A leucine in a loop sits at the centre of this site, with a tyrosine-bearing loop and several charged side chains nearby. The target is the pyrin domain of human apoptosis-associated speck-like protein containing a CARD (ASC), and the binder is an antibody Fv. Every structure and binding outcome here is computed rather than measured.

Target: MGRARDAILDALENLTAEELKKFKLKLLSVPLREGYGRIPRGALLSMDALDLTDKLVSFYLETYGAELTANVLRDMGLQEMAGQLQAATHQ

Starting Fv: VH: QITLKESGPTLVKPTQTLTLTCTFSGFSDSDDVMGISWIRQPPGKALEWLASIWYDDDKHYNPSLKSRLTVTKDTSKNQVVLTMTNMDPVDTATYYCARDRHIIMDYWGQGTLVTVSS VL: DIQMTQSPSSLSTSVGDRVTITCRASQDISKHLAWYQQKPGKAPKLLIYDASILQSGVASRFSGSGSGTDFTFTISSLQPEDVATYFCQQFLLLPPTFGQGTKLEIK

Modelled complex:
Amino acid sequence: MGRARDAILDALENLTAEELKKFKLKLLSVPLREGYGRIPRGALLSMDALDLTDKLVSFYLETYGAELTANVLRDMGLQEMAGQLQAATHQ
Amino acid sequence: QITLKESGPTLVKPTQTLTLTCTFSGFSDSDDVMGISWIRQPPGKALEWLASIWYDDDKHYNPSLKSRLTVTKDTSKNQVVLTMTNMDPVDTATYYCARDRHIIMDYWGQGTLVTVSS
Amino acid sequence: DIQMTQSPSSLSTSVGDRVTITCRASQDISKHLAWYQQKPGKAPKLLIYDASILQSGVASRFSGSGSGTDFTFTISSLQPEDVATYFCQQFLLLPPTFGQGTKLEIK
């Protein structure tokens, strides 16, 4: 149970249902760093915030999982939430 | 219990093609695992990553060796196969397969020593 | 390729002592660093990832810290079974690259 996991969960649990749906769709197309794989679409669409947090951490590990989450939030226009997430994971 | 085991020839002549098979168990496509990597360690030297193949068949190769390497998988047999062409004595090493989470290897096979000599 | 430089190359100390090993990356890798233990004749074992997070089942005497280019691996109280070679590995960019290792022995 790391700081990054808790920060990701806090951010995703504060999304409305429509925002979470949009988050998942944008996650499917977000640019990934070379050497990183994409979470399968079928696995993603049915996840709630807790499932999605666990998947982001398991697929991308804590540090990149948090970075990627912040990137998607910014792409959605949720700049303050993305900034809060990044601040929480930097210590 | 998660296990991986390397199998294949232990002696190869220069210029021949090496084929190694990694047989794994205790995890599946639905796990947190991203794929399987191959890593080698020449005697007394540092580990060198060779290739990865991921759950979605995406493949990655060490650029310095890319022209010599091919990795494939057979999901029905829980096997990943590494092929390395044009073997040379400098390729003598212990070859490992490992479970790959973003190029972090959390479980390793025991390794197989491959000697390249006439 | 990102080069990983470990120091010291070898270390001999006593049971119960604190052990510190360092690793430096040739460029900023954030926290994308792992530590492995390799006992003689055995495969490496993952101890730490993301610079400081213990892999499941790893003893709490092992720890890691750092970010950017400078990283530290610590054994708080050395045990006889900790005799091994320890490697750092960056996982920011392909190809992942490893340090040359630090051989740890008991006096």

Numbering runs sequentially along each chain and follows no antibody scheme.

The first variant is light-chain D50H. Asp50, in CDR-L2, hydrogen bonds to target Thr63 and to the backbone of Glu62 and Thr63, while sitting near the negative charge of Glu62. The prediction marks D50H as strongly affinity-lowering, so the starting design stays. No reliable bound arrangement emerges. Presumably the aspartate's hydrogen bonds are worth more than the repulsion costs.

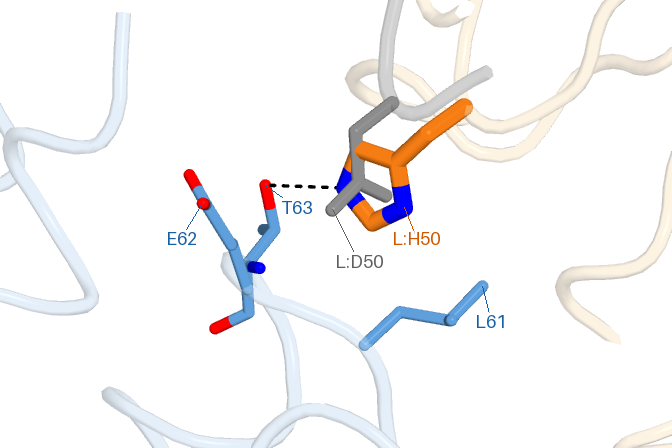
Light-chain D50H beside target Leu61, Glu62 and Thr63, with the old side chain gray, the new one orange and target residues blue. Here and below, any dashes link polar atoms that lie close in one sampled model; some don't hold up in repeat predictions, and the text doesn't count them.

Next is heavy-chain W54K in CDR-H2, where the tryptophan rests against target Gly37. Here's the deal with this variant: it is predicted to bind slightly better, and it becomes the running best. Lys54 lies against target Gly35 and hydrogen bonds to its backbone. Glycine leaves the main chain accessible, which probably suits a slender, flexible donor.

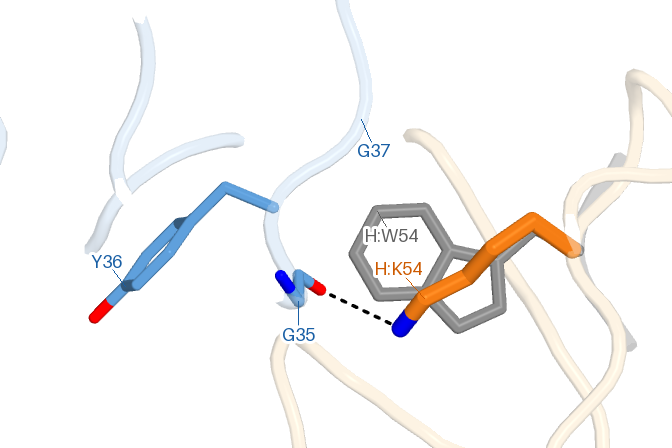
Heavy-chain W54K beside target Gly35, Tyr36 and Gly37.

Heavy-chain K54W and Y55W then come with light-chain P96L. Lys54 holds target Gly35, Tyr55 bonds to the backbone of target Arg38 and leans on Pro40, and Pro96 in CDR-L3 has no consistent contact. The model suggests that the trio leaves affinity lower than before, so it is dropped. Trp54 keeps the Gly35 contacts, but neither Trp55 nor Leu96 steadily engages the target. Losing the tyrosine's contacts may contribute, though no substitution is isolated.

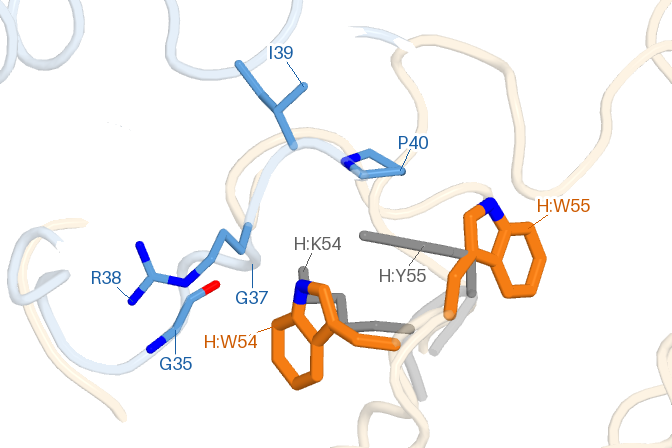
Heavy-chain Y55W and K54W near target Gly35, Gly37, Arg38 and Pro40.

Another combination joins heavy-chain K54W and H60Y with light-chain L92W. In CDR-H2, Lys54 bonds to target Gly35 and His60 touches target Glu34, while Leu92 in CDR-L3 lies against target Arg33. This binder is predicted to underperform the running best by a wide margin and is discarded. It has no dependable docked structure. Enlarging three side chains along one target loop could crowd it, but that is a guess.

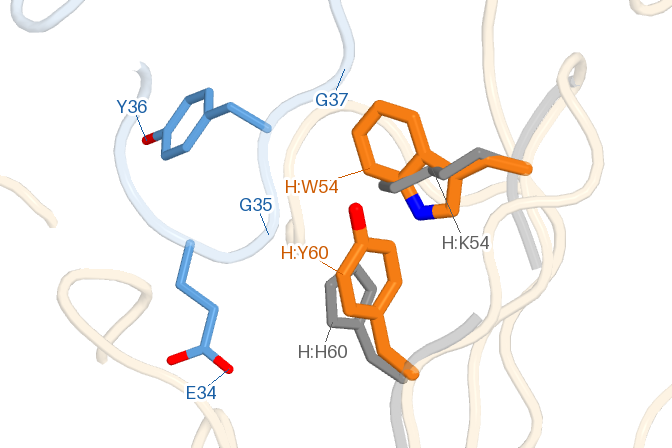
Heavy-chain K54W and H60Y near target Glu34, Gly35, Tyr36 and Gly37.

Now take heavy-chain Y55W, H60Y and H102A. Tyr55 contacts target Arg38 and Pro40, His60 meets target Glu34, and His102 in CDR-H3 sits against target Tyr36 and Tyr60. The modelled interface is likely better than that of the running best, and all three substitutions carry forward. Trp55 makes no lasting contact, heavy-chain Tyr60 covers target Glu34 and Gly35, and Ala102 reaches target Leu61 as well as both tyrosines. Heavy-chain Arg101 gains a bond to the target Val57 backbone, and heavy-chain Ile103 gains contact with target Tyr36. A smaller residue at 102 may let CDR-H3 settle closer, although the credit belongs to the set.

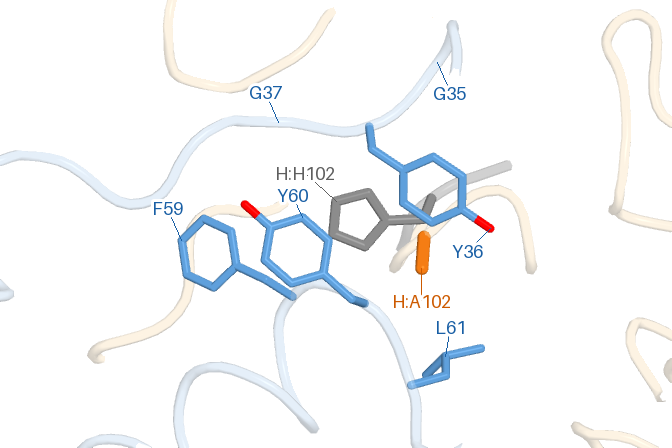
Heavy-chain H102A among target Tyr36, Phe59, Tyr60 and Leu61.

Heavy-chain I103F changes the CDR-H3 isoleucine that lies against target Gly35 and Tyr36. It is predicted to be sharply affinity-lowering and is not kept. Phe103 retains only Gly35, and heavy-chain Lys54 and Arg101 lose their bonds to the target backbone. The rigid ring seems to fit poorly enough to disturb its neighbours.

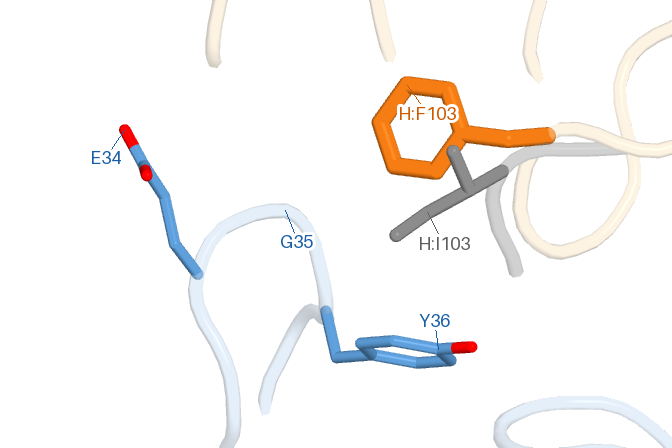
Heavy-chain I103F beside target Glu34, Gly35 and Tyr36.

Heavy-chain A102V adds two methyl groups where alanine meets target Tyr36, Tyr60 and Leu61. The story here is weaker predicted binding, so alanine stays. Valine touches the same residues, but heavy-chain Arg101 comes off target Leu61, and heavy-chain Ile103 comes off target Gly35 and Tyr36. The branched side chain probably props the loop away from the surface.

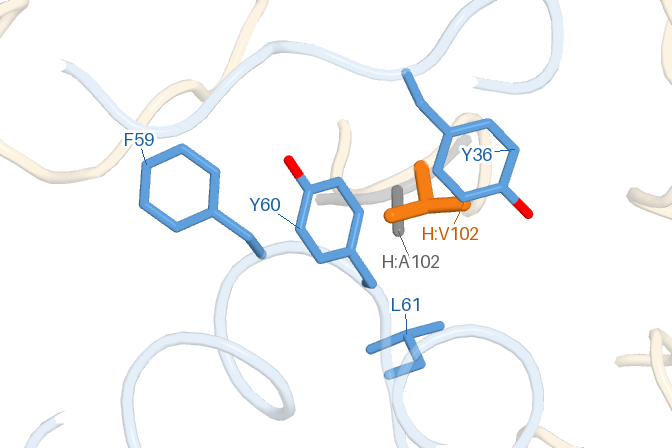
Heavy-chain A102V among target Tyr36, Phe59, Tyr60 and Leu61.

In CDR-H1, heavy-chain V33G removes a side chain resting on target Phe59. The model puts affinity slightly higher than before, making this the running best. Gly33 only grazes Phe59 and nothing new appears elsewhere, so the contacts don't explain the gain.

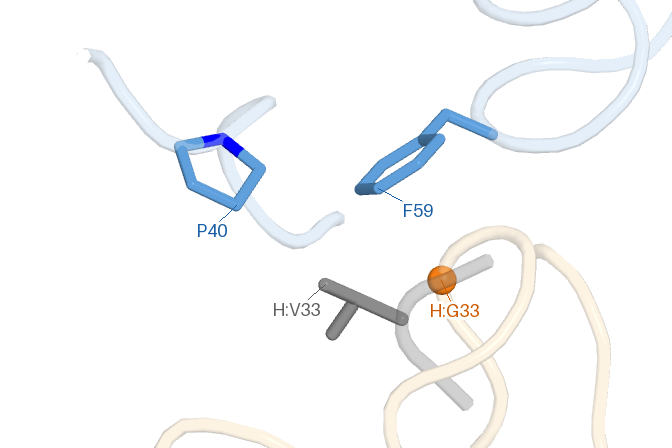
Heavy-chain V33G near target Pro40 and Phe59.

Heavy-chain K54W now comes alone, replacing the lysine that bonds to the target Gly35 backbone. This binder is expected to fall far short of the running best, and lysine stays. Trp54 lies against target Gly37 and Phe59 without that bond, while light-chain His32 loses its packing against target Arg33, Thr63 and Tyr64. The bulky ring may shift how the whole Fv sits. The gap between lysine and tryptophan is only slight in the starting design, so context evidently matters.

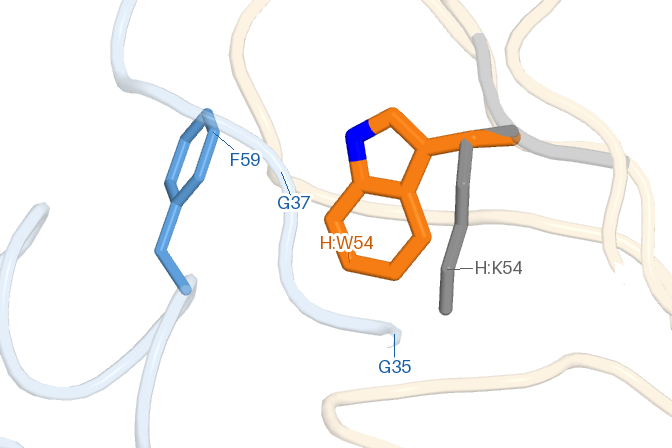
Heavy-chain K54W beside target Gly35, Gly37 and Phe59.

Light-chain L92W, also alone, enlarges the leucine lying along target Arg33. The computed interface is likely worse than that of the running best, so leucine stays. Trp92 still meets Arg33, but heavy-chain Asp32 trades its salt bridge with target Lys55 for hydrogen bonds to Ser58, and heavy-chain Arg101 loses target Val57 and Leu61. Extra bulk on this side plausibly unsettles the other.

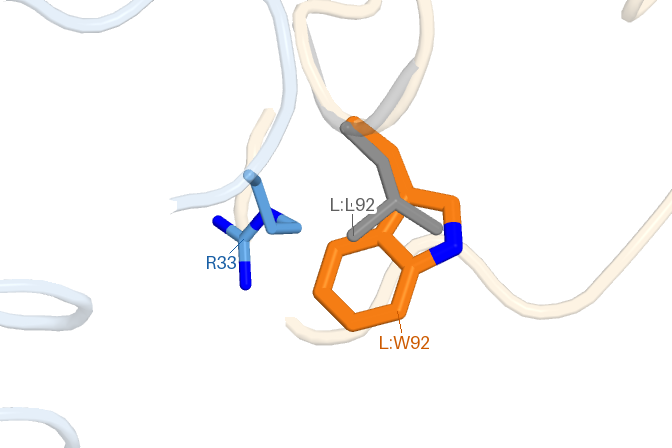
Light-chain L92W beside target Arg33.

Heavy-chain I104D puts a carboxylate in CDR-H3 where isoleucine contacts target Leu61. The prediction classes it as severely affinity-lowering, and it is dropped. There is no trustworthy complex to inspect. The likely problem is that aspartate gives up a hydrophobic contact and would have to shed water beside a leucine that offers its charge nothing.

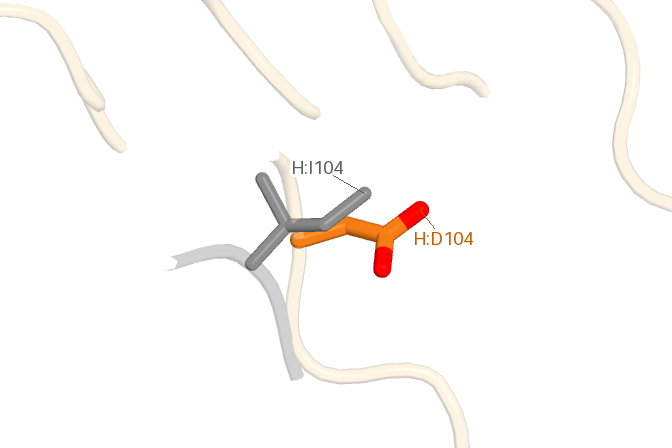
Heavy-chain I104D, with the old binder laid onto the new pose and no target residue close enough to draw.

Light-chain K31S shortens a CDR-L1 lysine that only brushes target Thr63. The upshot is poorer predicted binding, so lysine stays. Serine brushes Thr63 too, while heavy-chain Asp32 picks up target Phe59 and heavy-chain Ile103 loses target Gly35. These small shifts offer no clear explanation.

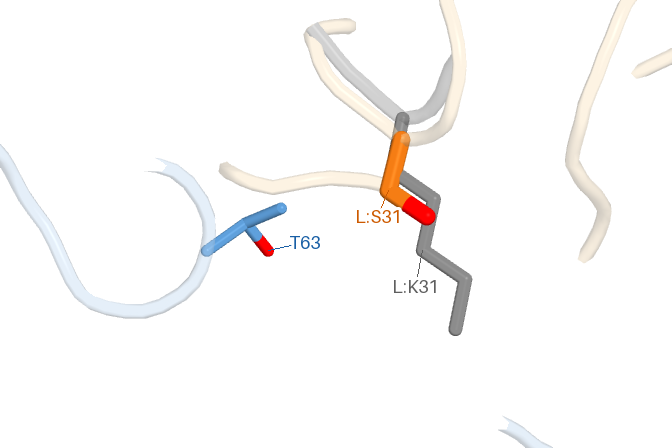
Light-chain K31S near target Thr63.

Heavy-chain Y60R, A102G and I103L come together. On the target, the old tyrosine covers Glu34 and Gly35, the alanine meets Tyr36, Tyr60 and Leu61, and the isoleucine touches Gly35 and Tyr36. The model leaves affinity about where it was, and the running best stands. Arg60 forms a salt bridge with target Glu34, Gly102 makes only glancing contacts, and Leu103 keeps target Gly35 alone. The new charge pair may offset looser CDR-H3 packing, but the effects can't be separated here.

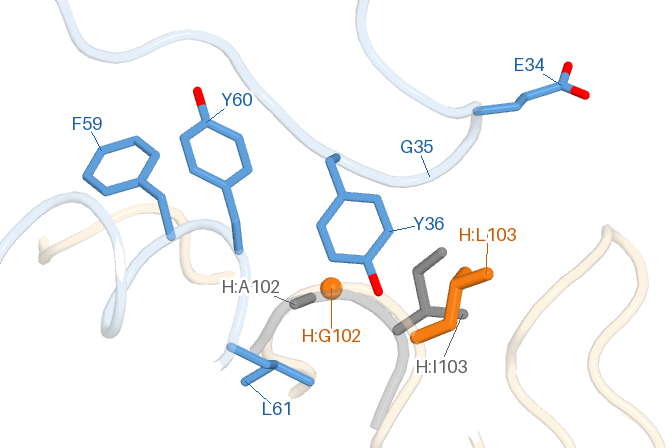
Heavy-chain A102G and I103L near target Gly35, Tyr36, Phe59, Tyr60 and Leu61.

Heavy-chain I103L by itself moves the branch point of the side chain facing target Gly35 and Tyr36. This binder roughly matches the running best in prediction, so isoleucine stays. Leu103 keeps Tyr36, and heavy-chain Trp55 gains contact with target Arg38. The position appears to accept an aliphatic residue of the same size much more readily than phenylalanine.

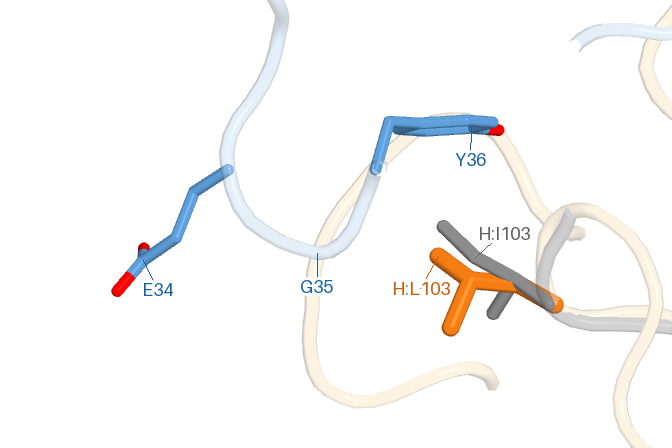
Heavy-chain I103L beside target Glu34, Gly35 and Tyr36.

Light-chain L94N places an amide in CDR-L3 where leucine leans on target Glu34. The predicted interface is likely worse than that of the running best, and the variant is set aside. Asn94 keeps the contact and adds a hydrogen bond to Glu34, but light-chain His32 no longer packs against target Arg33. The new bond may barely repay the cost of pulling water off two polar groups.

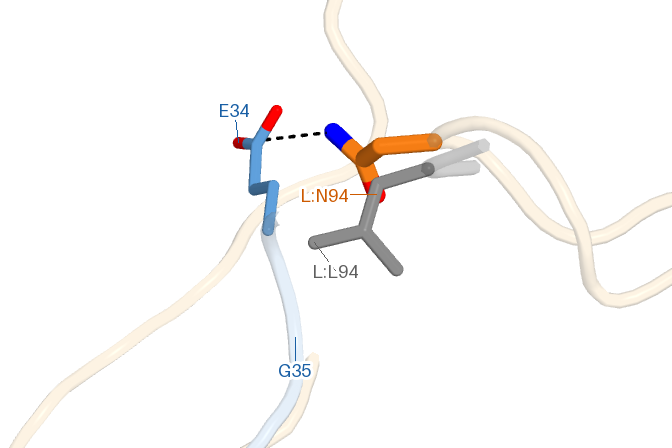
Light-chain L94N beside target Glu34 and Gly35.

Heavy-chain R101T shortens the CDR-H3 arginine that bonds to the target Val57 backbone and lies against Leu61. It comes out as strongly affinity-lowering in the model, so arginine stays. Thr101 merely skims target Ser58, Phe59 and Leu61. Heavy-chain Ile103 also loses target Tyr36, and light-chain Tyr49 loses target Glu62. Threonine probably lacks the reach to supply both a hydrogen bond and a packing surface.

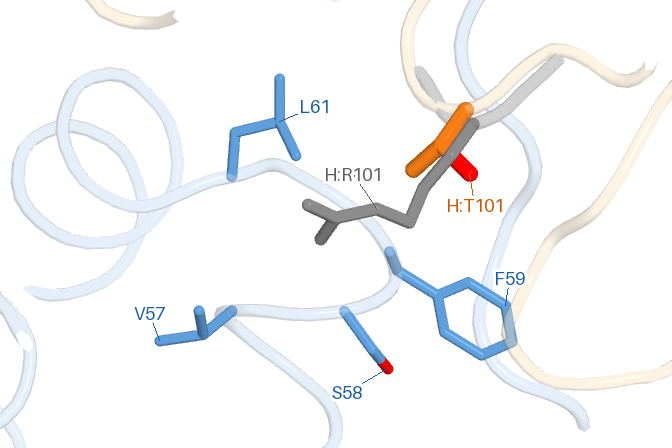
Heavy-chain R101T near target Val57, Ser58, Phe59 and Leu61.

The overall best design carries heavy-chain V33G, W54K, Y55W, H60Y and H102A with an unchanged light chain. It is predicted to bind far better than the start, and its interface is modelled with confidence.

Final Fv: VH: QITLKESGPTLVKPTQTLTLTCTFSGFSDSDDGMGISWIRQPPGKALEWLASIKWDDDKYYNPSLKSRLTVTKDTSKNQVVLTMTNMDPVDTATYYCARDRAIIMDYWGQGTLVTVSS VL: DIQMTQSPSSLSTSVGDRVTITCRASQDISKHLAWYQQKPGKAPKLLIYDASILQSGVASRFSGSGSGTDFTFTISSLQPEDVATYFCQQFLLLPPTFGQGTKLEIK

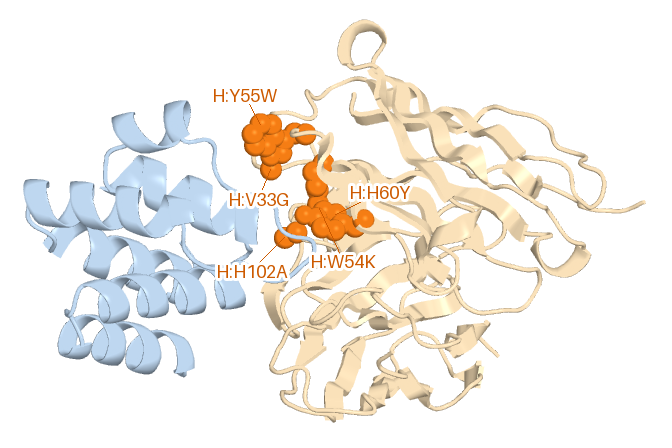
The final complex, with the target pale blue, the binder pale orange and side chains that differ from the start as orange spheres.

For this target, the predictions favor a nonpolar surround for Leu61, supplied by heavy-chain Ile104 and light-chain Tyr49 and Phe91. In the rest of heavy-chain CDR-H3, they favor a long hydrogen-bond donor such as arginine at 101, a small residue such as alanine at 102, and isoleucine or leucine at 103.

Along the target loop from Arg33 to Gly35, they favor lysine at heavy-chain 54 for the backbone and leucines at light-chain 92 and 94. Tyrosine at heavy-chain 60 fits there too, though it is only tested in combinations. At target Glu62 and Thr63, they favor keeping light-chain Asp50 and its hydrogen bonds despite the like charge. Lysine at light-chain 31 and, slightly, glycine at heavy-chain 33 are also preferred, for unclear reasons.

The predictions argue against extra bulk at heavy-chain 54, 102 and 103 or light-chain 92, against shortening heavy-chain Arg101, and against a carboxylate facing target Leu61. Several variants with weaker predicted binding keep or add a local contact while losing others farther away, so judge each substitution across the whole interface.